# A nanobody against a NUDIX domain protein

The target is a NUDIX domain-containing protein, and the binder is a nanobody of 116 residues.

Target sequence: MSEVLVVAKAYAYVTRPTSESSLLLFEHPHPDKGIQVPKGGIEDGEDPREAVVRELREETGIDAHREVSFLAEDTWEHPEKQKRYRRHFFRVTVEDSRDEWVHTVTGSGSDAGDDYRCFFADPTEVRVDADMDDYLDRL

Starting nanobody: EVKLVESGGGLVQPGGSLRLSCAASGSISTLMKMGWYRQTPGKQRDLVADILRFGVTNYGDSVKGRFTISRDNTKNTVYLQMNSLKPEDTAVYYCYGDQLGLSSYWGQGTQVTVSS

In silico complex, binder last:
């Protein structure tokens, strides 16, 4: 019997109070990856809300936020791999003045040490990778 | 439709400098990313440098410290200052513009030759 791996993930829709139509995105350095929102795996015993804050810090360097609110949860099937993601989407409001920056990813995952080019932009002006923009209408 | 027009290529001696320019024209106000790739015969195009709308840059390893990319958003123009040129920098240099996954644009290329 074939088992489908289920991975719990947290996704951050990061906005600023002064420009709520702009979303924090990053360009992954690997050519097979596109523009993404901050996201990552939820560790065993970790609250999804805690996971999204941790991943935001690790992937973008933002370690302060005003508010985290839940937006959506679903199951997403990876188009190429035999796995499914249980996705948890959160709105995260921050007061960060940078419009663009480079962040070296921290933590112990496979992306640690990669340089993410982070920026705020209207998500309709870019193509967000892997259906990560599915719940923008709940902002 | 966006059109990219390169200028500034040519022949230069080793150790010399060149400055490439690329102007974007068309019905868009600002490309999210602009930059330069280069290609030698028989090889894939390699990233030289690119720059995001507000100035965050990325450089290929072989040009770090020697090349500087910059942009002027009021002119929709990207520049590549190439210093300390070496024979291995000889290539066709292509201007590149990208609206981050939606559309991408290429110039026709300008030859840079570094030779005694």
């Amino acid at each position: 019997m074939s088992e489908v791996l289920v991975v719990a993930k947290a996704y951050a829709y990061v906005t600023r109070p002064t420009s709520e139509s702009s979303l924090l995105l990053f360009e992954h350095p690997h050519p097979d990856k596109g523009i993404q929102v901050p996201k990552g795996g939820i560790e065993d015993g970790e609250d999804p809300r805690e996971a999204v804050v941790r991943e935001l810090r690790e992937e973008t360097g933002i370690d302060a936020h005003r508010e985290v609110s839940f937006l959506a949860e679903d199951t997403w099937e990876h188009p190429e791999k035999q796995k499914r993601y249980r996705r948890h989407f959160f709105r995260v409001t921050v007061e960060d003045s940078r419009d663009e920056w480079v962040h070296t990813v921290t933590g112990s995952g496979s992306d640690a040490g990669d340089d993410y080019r982070c920026f705020f932009a209207d998500p309709t002006e870019v193509r967000v990778d892997a259906d990560m923009d599915d719940y923008l209408d709940r902002l | 439709e966006v059109k990219l027009v390169e200028s500034g290529g040519g022949l230069v001696q080793p150790g010399g400098s060149l400055r490439l320019s690329c102007a974007a024209s068309g019905s868009i106000s600002t490309l999210m990313k602009m930059g330069w790739y280069r290609q030698t015969p028989g090889k894939q195009r390699d990233l030289v440098a690119d720059i995001l709308r507000f100035g965050v840059t990325n450089y290929g390893d072989s040009v770090k410290g020697r090349f500087t990319i910059s942009r002027d958003n009021t002119k929709n123009t990207v520049y590549l200052q190439m210093n300390s040129l070496k024979p291995e920098d000889t290539a066709v240099y292509y201007c590149y513009g990208d609206q981050l996954g939606l559309s991408s644009y290429w110039g026709q290329g300008t030859q840079v030759t570094v030779s005694s």

The site spans target strands carrying Glu27, Glu100 to Val102 and Arg117 to Ala121, together with helical Glu125 and loop residues including Ile35, Val126 and Arg127. Numbering is sequential along each chain and follows no antibody scheme.

All structures and binding outcomes here are computational estimates, and none has been measured. Each step makes replacements in the running best, which is initially the starting nanobody.

## The CDR2 turn and the CDR3 edge

Q: Binder Gly55 makes a backbone hydrogen bond to target Glu100, and binder Leu102 rests against target Glu125, Val126 and Arg127. Should G55A+L102Y go into an affinity-maturation round?

A: No, it is predicted to undermine binding, so we leave it out. Ala55 and Tyr102 keep the same partners, so the contacts explain little, and we cannot blame either replacement alone.

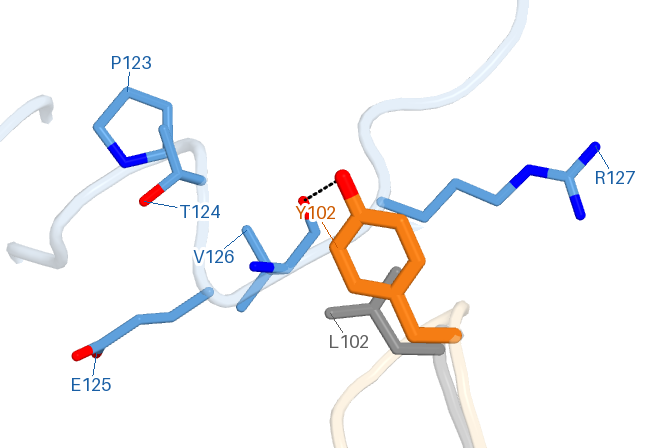
L102Y beside target Glu125, Val126 and Arg127, with the old side chain gray, the new one orange and target residues blue. Only one of the repeated predictions is pictured each time, with dashes for its possible hydrogen bonds; a bond that most other predictions lack is treated as absent in the text.

Q: Binder Arg53 forms a salt bridge with target Glu125, and binder Phe54 lies against target Asp99 and Glu100. Both make backbone hydrogen bonds to Glu100. How does R53N+F54L stack up against the running best?

A: Roughly level in predicted binding, and the running best stands. Asn53 gives up the salt bridge, while Leu54 keeps the ring's partners and the backbone bonds survive. Neither the bridge nor the ring appears essential, though the replacements could offset each other.

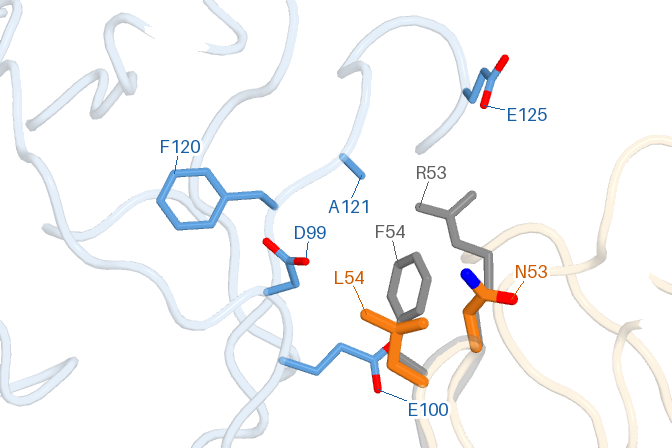
R53N+F54L near target Asp99, Glu100 and Glu125.

## Aliphatic side chains in CDR2 and CDR3

Q: Binder Val56 touches target Glu100, Trp101 and Arg117, with a backbone hydrogen bond to Glu100. Is V56L predicted to be the better binder?

A: Yes, predicted better, and it becomes the running best. Leu56 reaches target Val102 and adds a backbone hydrogen bond with Arg117. The longer nonpolar side chain probably fills the space beside Trp101 more completely.

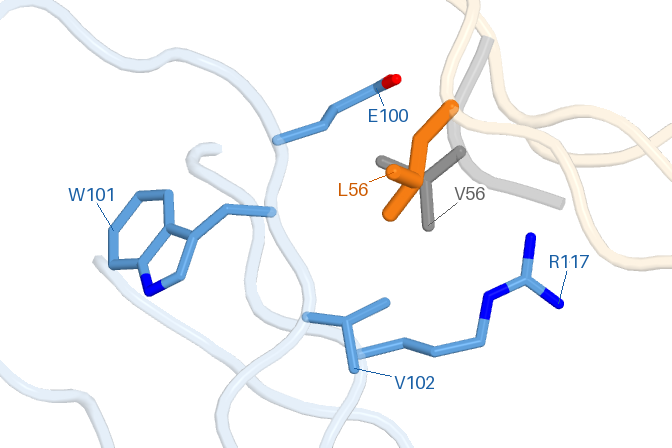
V56L among target Glu100, Trp101, Val102 and Arg117.

Q: Binder Leu100 nestles against target Ile35, Phe119 and Val126, and its backbone bonds to that of Arg127. Compared with the running best, does L100Q improve binding?

A: No, predicted binding declines sharply, so Leu100 stays. Gln100 keeps the backbone bond, Ile35 and Val126, but loses Phe119. A polar amide is probably a poor fit here, since hydrophobic neighbours cannot replace the hydrogen bonds it makes with water.

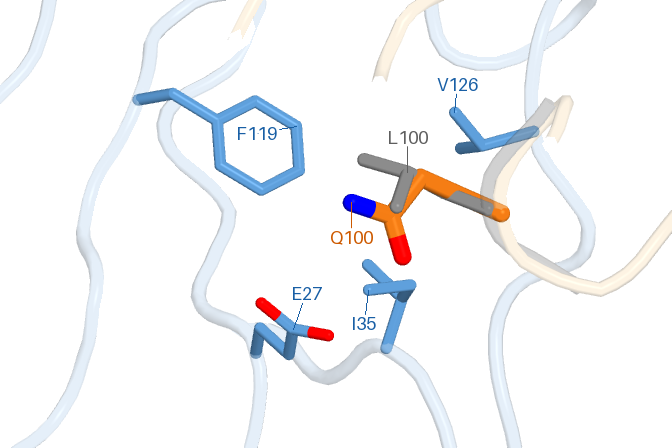
L100Q beside target Ile35, Phe119 and Val126.

## Around target Glu100 and Arg117

Q: Binder Phe54 still lies against target Asp99 and Glu100, while binder Asn58 only grazes target Arg117. At our best estimate, does F54R+N58R strengthen, weaken or preserve binding?

A: It strengthens binding, by this prediction, and both replacements carry forward. Arg54 adds a salt bridge with Asp99, and Arg58 lies against Arg117 despite their like charges. Binder Gln99 also gains a hydrogen bond to the backbone of target Glu125. Positive charge plausibly suits the acidic Asp99 region, but we cannot divide the credit.

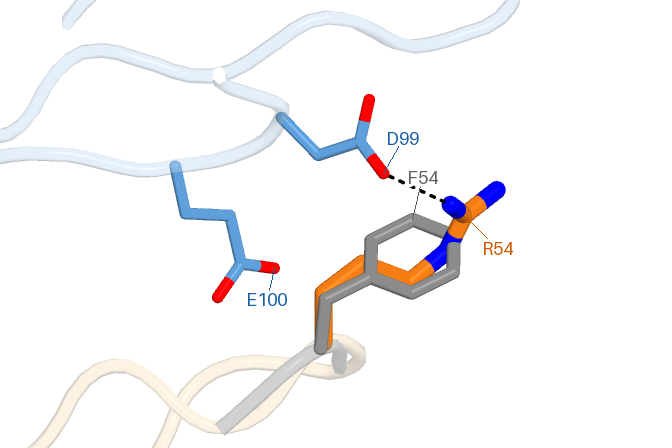
F54R next to target Asp99 and Glu100.

Q: Binder Asp50 forms a salt bridge with target Arg117. Should D50E go into the maturation round?

A: No, it lowers predicted binding, and we keep Asp50. Glu50 preserves the bridge but brings its negative charge close to target Glu27. The extra methylene probably carries the carboxylate into a repulsion that aspartate avoids.

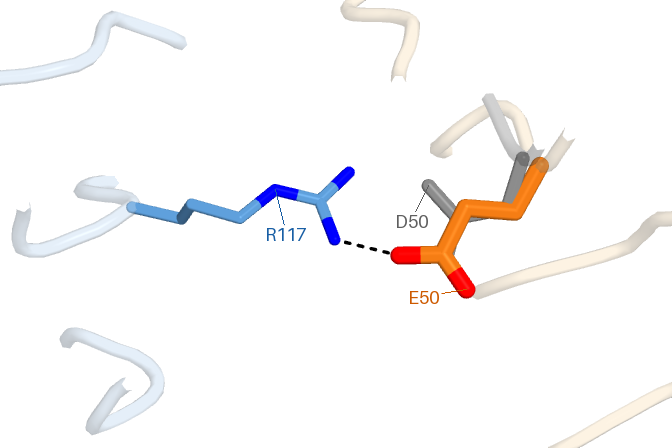
D50E facing target Arg117.

Q: Binder Leu56 contacts target Glu100, Trp101, Val102 and Arg117, and binder Gln99 hydrogen-bonds to the backbone of target Glu125. How does L56V+Q99N stack up?

A: Far behind the running best in the prediction, so neither is kept. Val56 loses Val102, and the shorter Asn99 loses its hydrogen bond, merely brushing Glu125 and Val126. Binder Arg53 loses its bridge to Glu125, while binder Arg58 gains one to target Glu27. Reversing V56L probably accounts for some of the drop, and the share of Q99N is unknown.

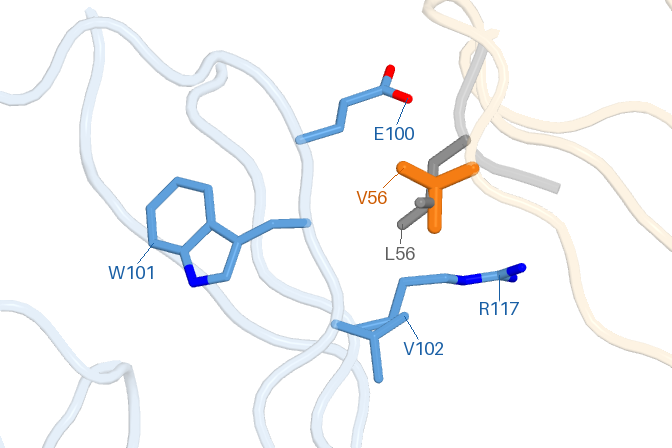
L56V among target Glu100, Trp101, Val102 and Arg117.

Q: Binder Asp50 pairs with target Arg117, and binder Gly55 bonds through the backbone to target Glu100. Is D50Q+G55Y predicted to be the better binder?

A: No, predicted worse, and it is set aside. Gln50 offers Arg117 a hydrogen bond in place of a salt bridge, and Tyr55 leans on Glu100. Binder Leu52 and Arg53 shift from Glu100 toward target Phe119, and Arg53 loses its bridge to Glu125. Either the lost charge or the bulky ring could be responsible.

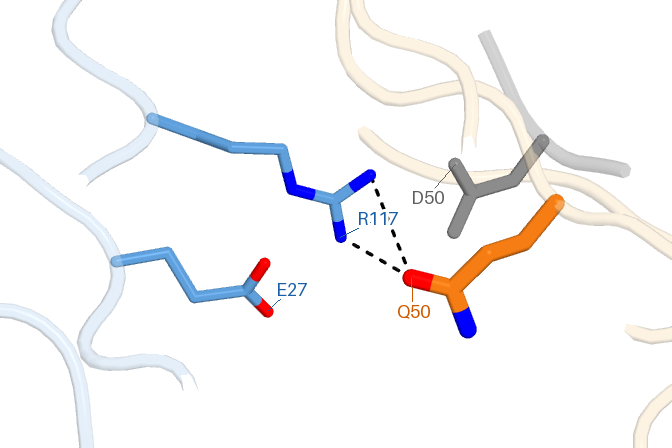
D50Q near target Glu27 and Arg117.

Q: Binder Leu56 sits among target Glu100, Trp101, Val102 and Arg117. Does L56Q improve binding over the running best?

A: No, predicted binding falls steeply, and Leu56 remains. The model finds no reliable placement for this variant, so we have no new contacts to read. Glutamine has comparable reach, which suggests that this position needs nonpolar character as well as length.

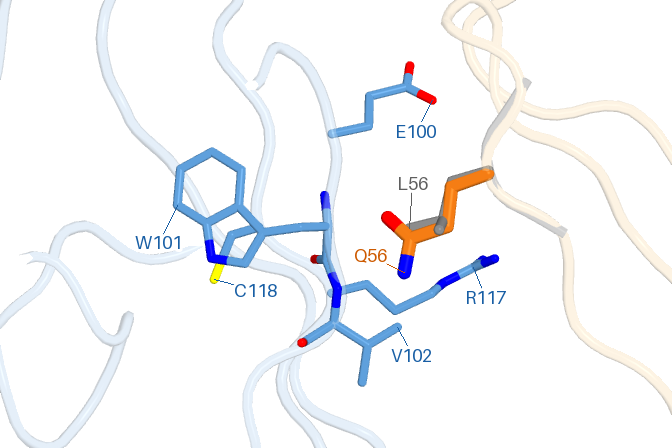
L56Q laid onto the earlier design's pose, near target Trp101, Val102 and Arg117.

Q: Binder Asp50 holds its salt bridge with target Arg117. Would we expect D50L to strengthen, weaken or preserve binding?

A: It weakens binding greatly, by this estimate, and is dropped. The complex cannot be modelled with confidence. Leucine resembles aspartate in branching but has no charge or hydrogen-bonding group, so it probably leaves Arg117 without a partner here.

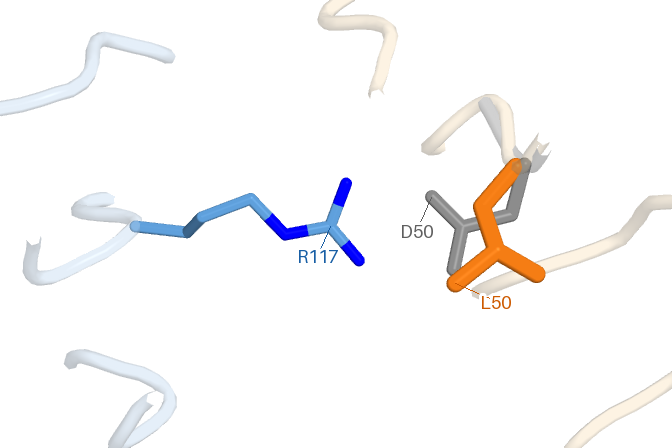
D50L laid onto the earlier design's pose, beside target Arg117.

Q: Binder Gly55 has its backbone bond to target Glu100, and binder Gly101 makes only glancing contact with target Arg127. Should G55S+G101S go into the maturation round?

A: Yes, it is predicted to boost binding and becomes the running best. Ser55 keeps the backbone bond and adds a side-chain hydrogen bond to Glu100, while Ser101 still only skims Arg127. Binder Arg53 trades its backbone bond to Glu100 for a salt bridge. Binder Leu52 moves from Glu100 toward target Glu27 and Phe119, and binder Met32 leaves Phe119. A small hydroxyl may offer what alanine and tyrosine do not, but neither serine is tested alone.

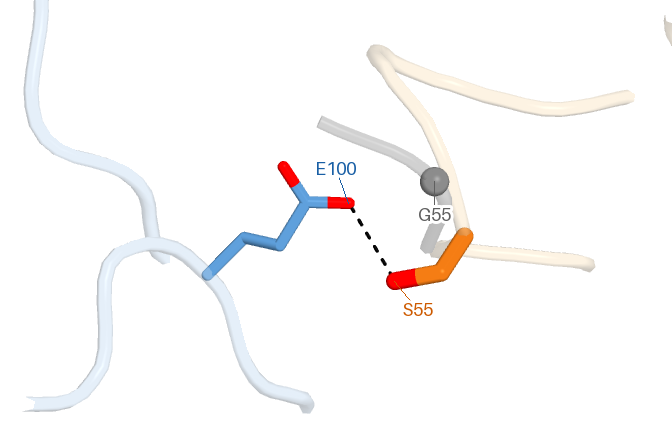
G55S beside target Glu100.

Q: Binder Asp50 bridges to target Arg117, and binder Leu56 touches target Glu100, Trp101 and Arg117, with a backbone bond to the last. How does D50M+L56A stack up?

A: Far behind in predicted binding, so the running best is unchanged. No trustworthy arrangement of the complex emerges. Methionine removes the charge and alanine removes most of the nonpolar bulk. Both losses plausibly matter, though this step cannot separate them.

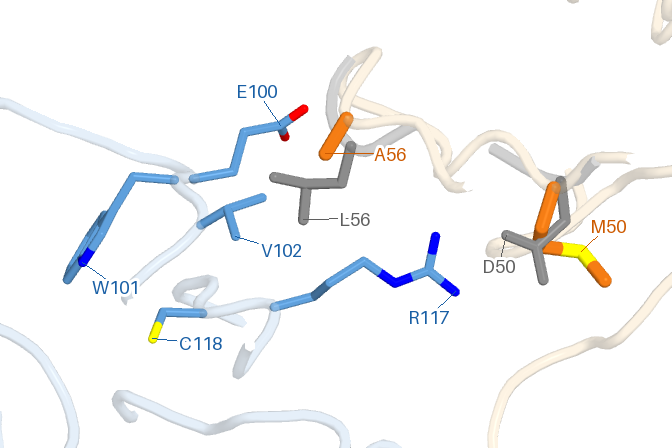
D50M+L56A laid onto the earlier design's pose, near target Glu100, Trp101 and Arg117.

## CDR1 and its CDR2 neighbours

Q: Binder Ile28 has no lasting contact with the target, and binder Thr57 just brushes target Arg117. Is I28L+T57I predicted to be the better binder?

A: No, predicted comparable, and it is not adopted. Leu28 and Ile57 remain as peripheral as their predecessors, which probably explains the indifference. Binder Leu100 loses touch with target Val126 at no evident cost.

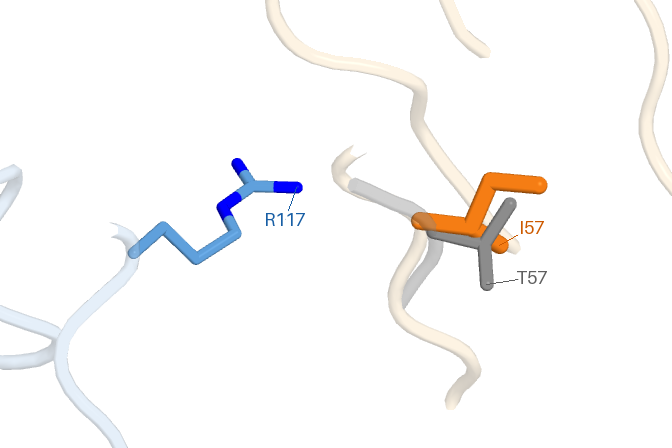
T57I near target Arg117.

Q: Binder Ile28, as we have seen, stays clear of the target. Does I28L alone improve binding?

A: No, predicted binding is on a par, and Ile28 stays. Leu28 finds no steady partner, while binder Ser101 settles against target Glu125 and Val126 and binder Leu100 again leaves Val126. Together with the previous step, this suggests that T57I is also close to neutral.

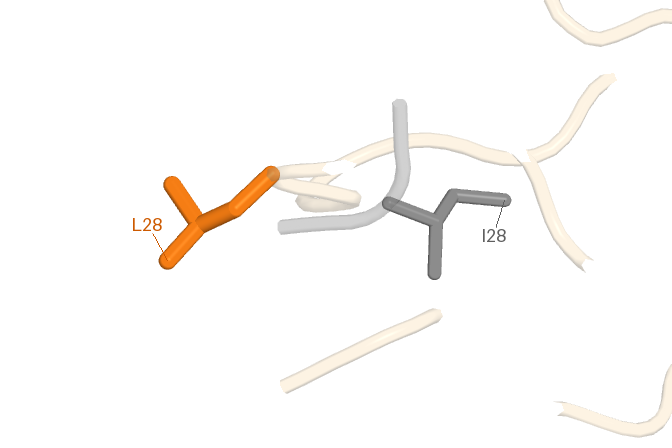
I28L, with no target residue close enough to be drawn.

Q: Binder Lys33 forms a salt bridge with target Glu27 and sits near the like charge of target Arg117, which binder Asp50 engages. Does K33R+D50G strengthen, weaken or preserve binding, at our best estimate?

A: It weakens predicted binding greatly, and neither replacement is kept. Arg33 retains the Glu27 bridge, but Gly50 makes no steady contact and binder Leu52 loses Arg117. Given the other results at position 50, the missing carboxylate is the likelier cause, although K33R is not tested alone.

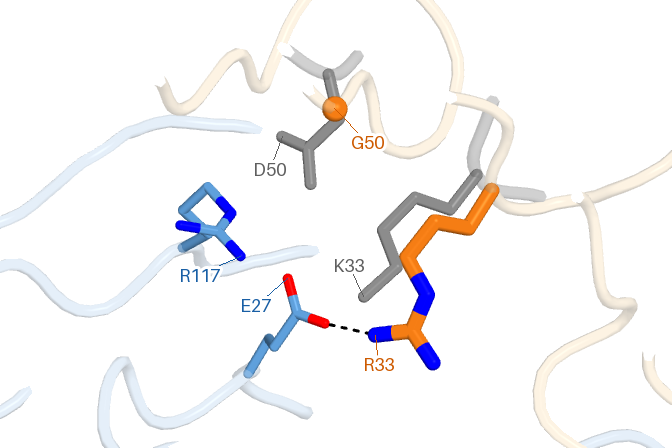
K33R+D50G near target Glu27 and Arg117.

## The whole interface

The best design overall carries F54R+G55S+V56L+N58R+G101S. It is predicted to bind far better than the starting nanobody, with a confidently modelled interface.

Final nanobody: EVKLVESGGGLVQPGGSLRLSCAASGSISTLMKMGWYRQTPGKQRDLVADILRRSLTRYGDSVKGRFTISRDNTKNTVYLQMNSLKPEDTAVYYCYGDQLSLSSYWGQGTQVTVSS

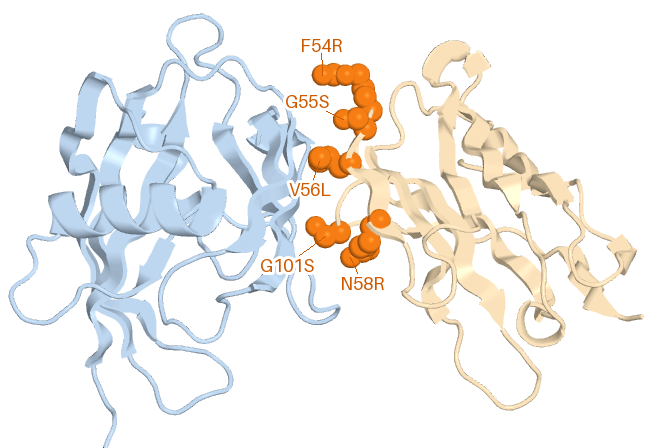
The final complex, with the target pale blue, the binder pale orange and side chains that differ from the start as orange spheres.

The predictions favor a short acidic side chain at binder position 50, paired with target Arg117. They favor leucine at binder position 56, against target Trp101, and at binder position 100, against target Ile35, Phe119 and Val126. These positions have the clearest support, because each is tested by a single replacement.

Around them, the final model pairs binder Lys33 and Arg58 with target Glu27, and lays binder Leu52 against target Glu27, Arg117 and Phe119. Target Glu100 takes a salt bridge from binder Arg53, a backbone bond from Arg54 and hydrogen bonds from Ser55. The bridge from Arg54 to target Asp99 is absent from this model. The new arginines and serines are favored only as the pairs in which they arrive.

The predictions argue against lengthening or neutralizing binder Asp50, shrinking Leu56, or putting a polar amide in place of Leu56 or Leu100.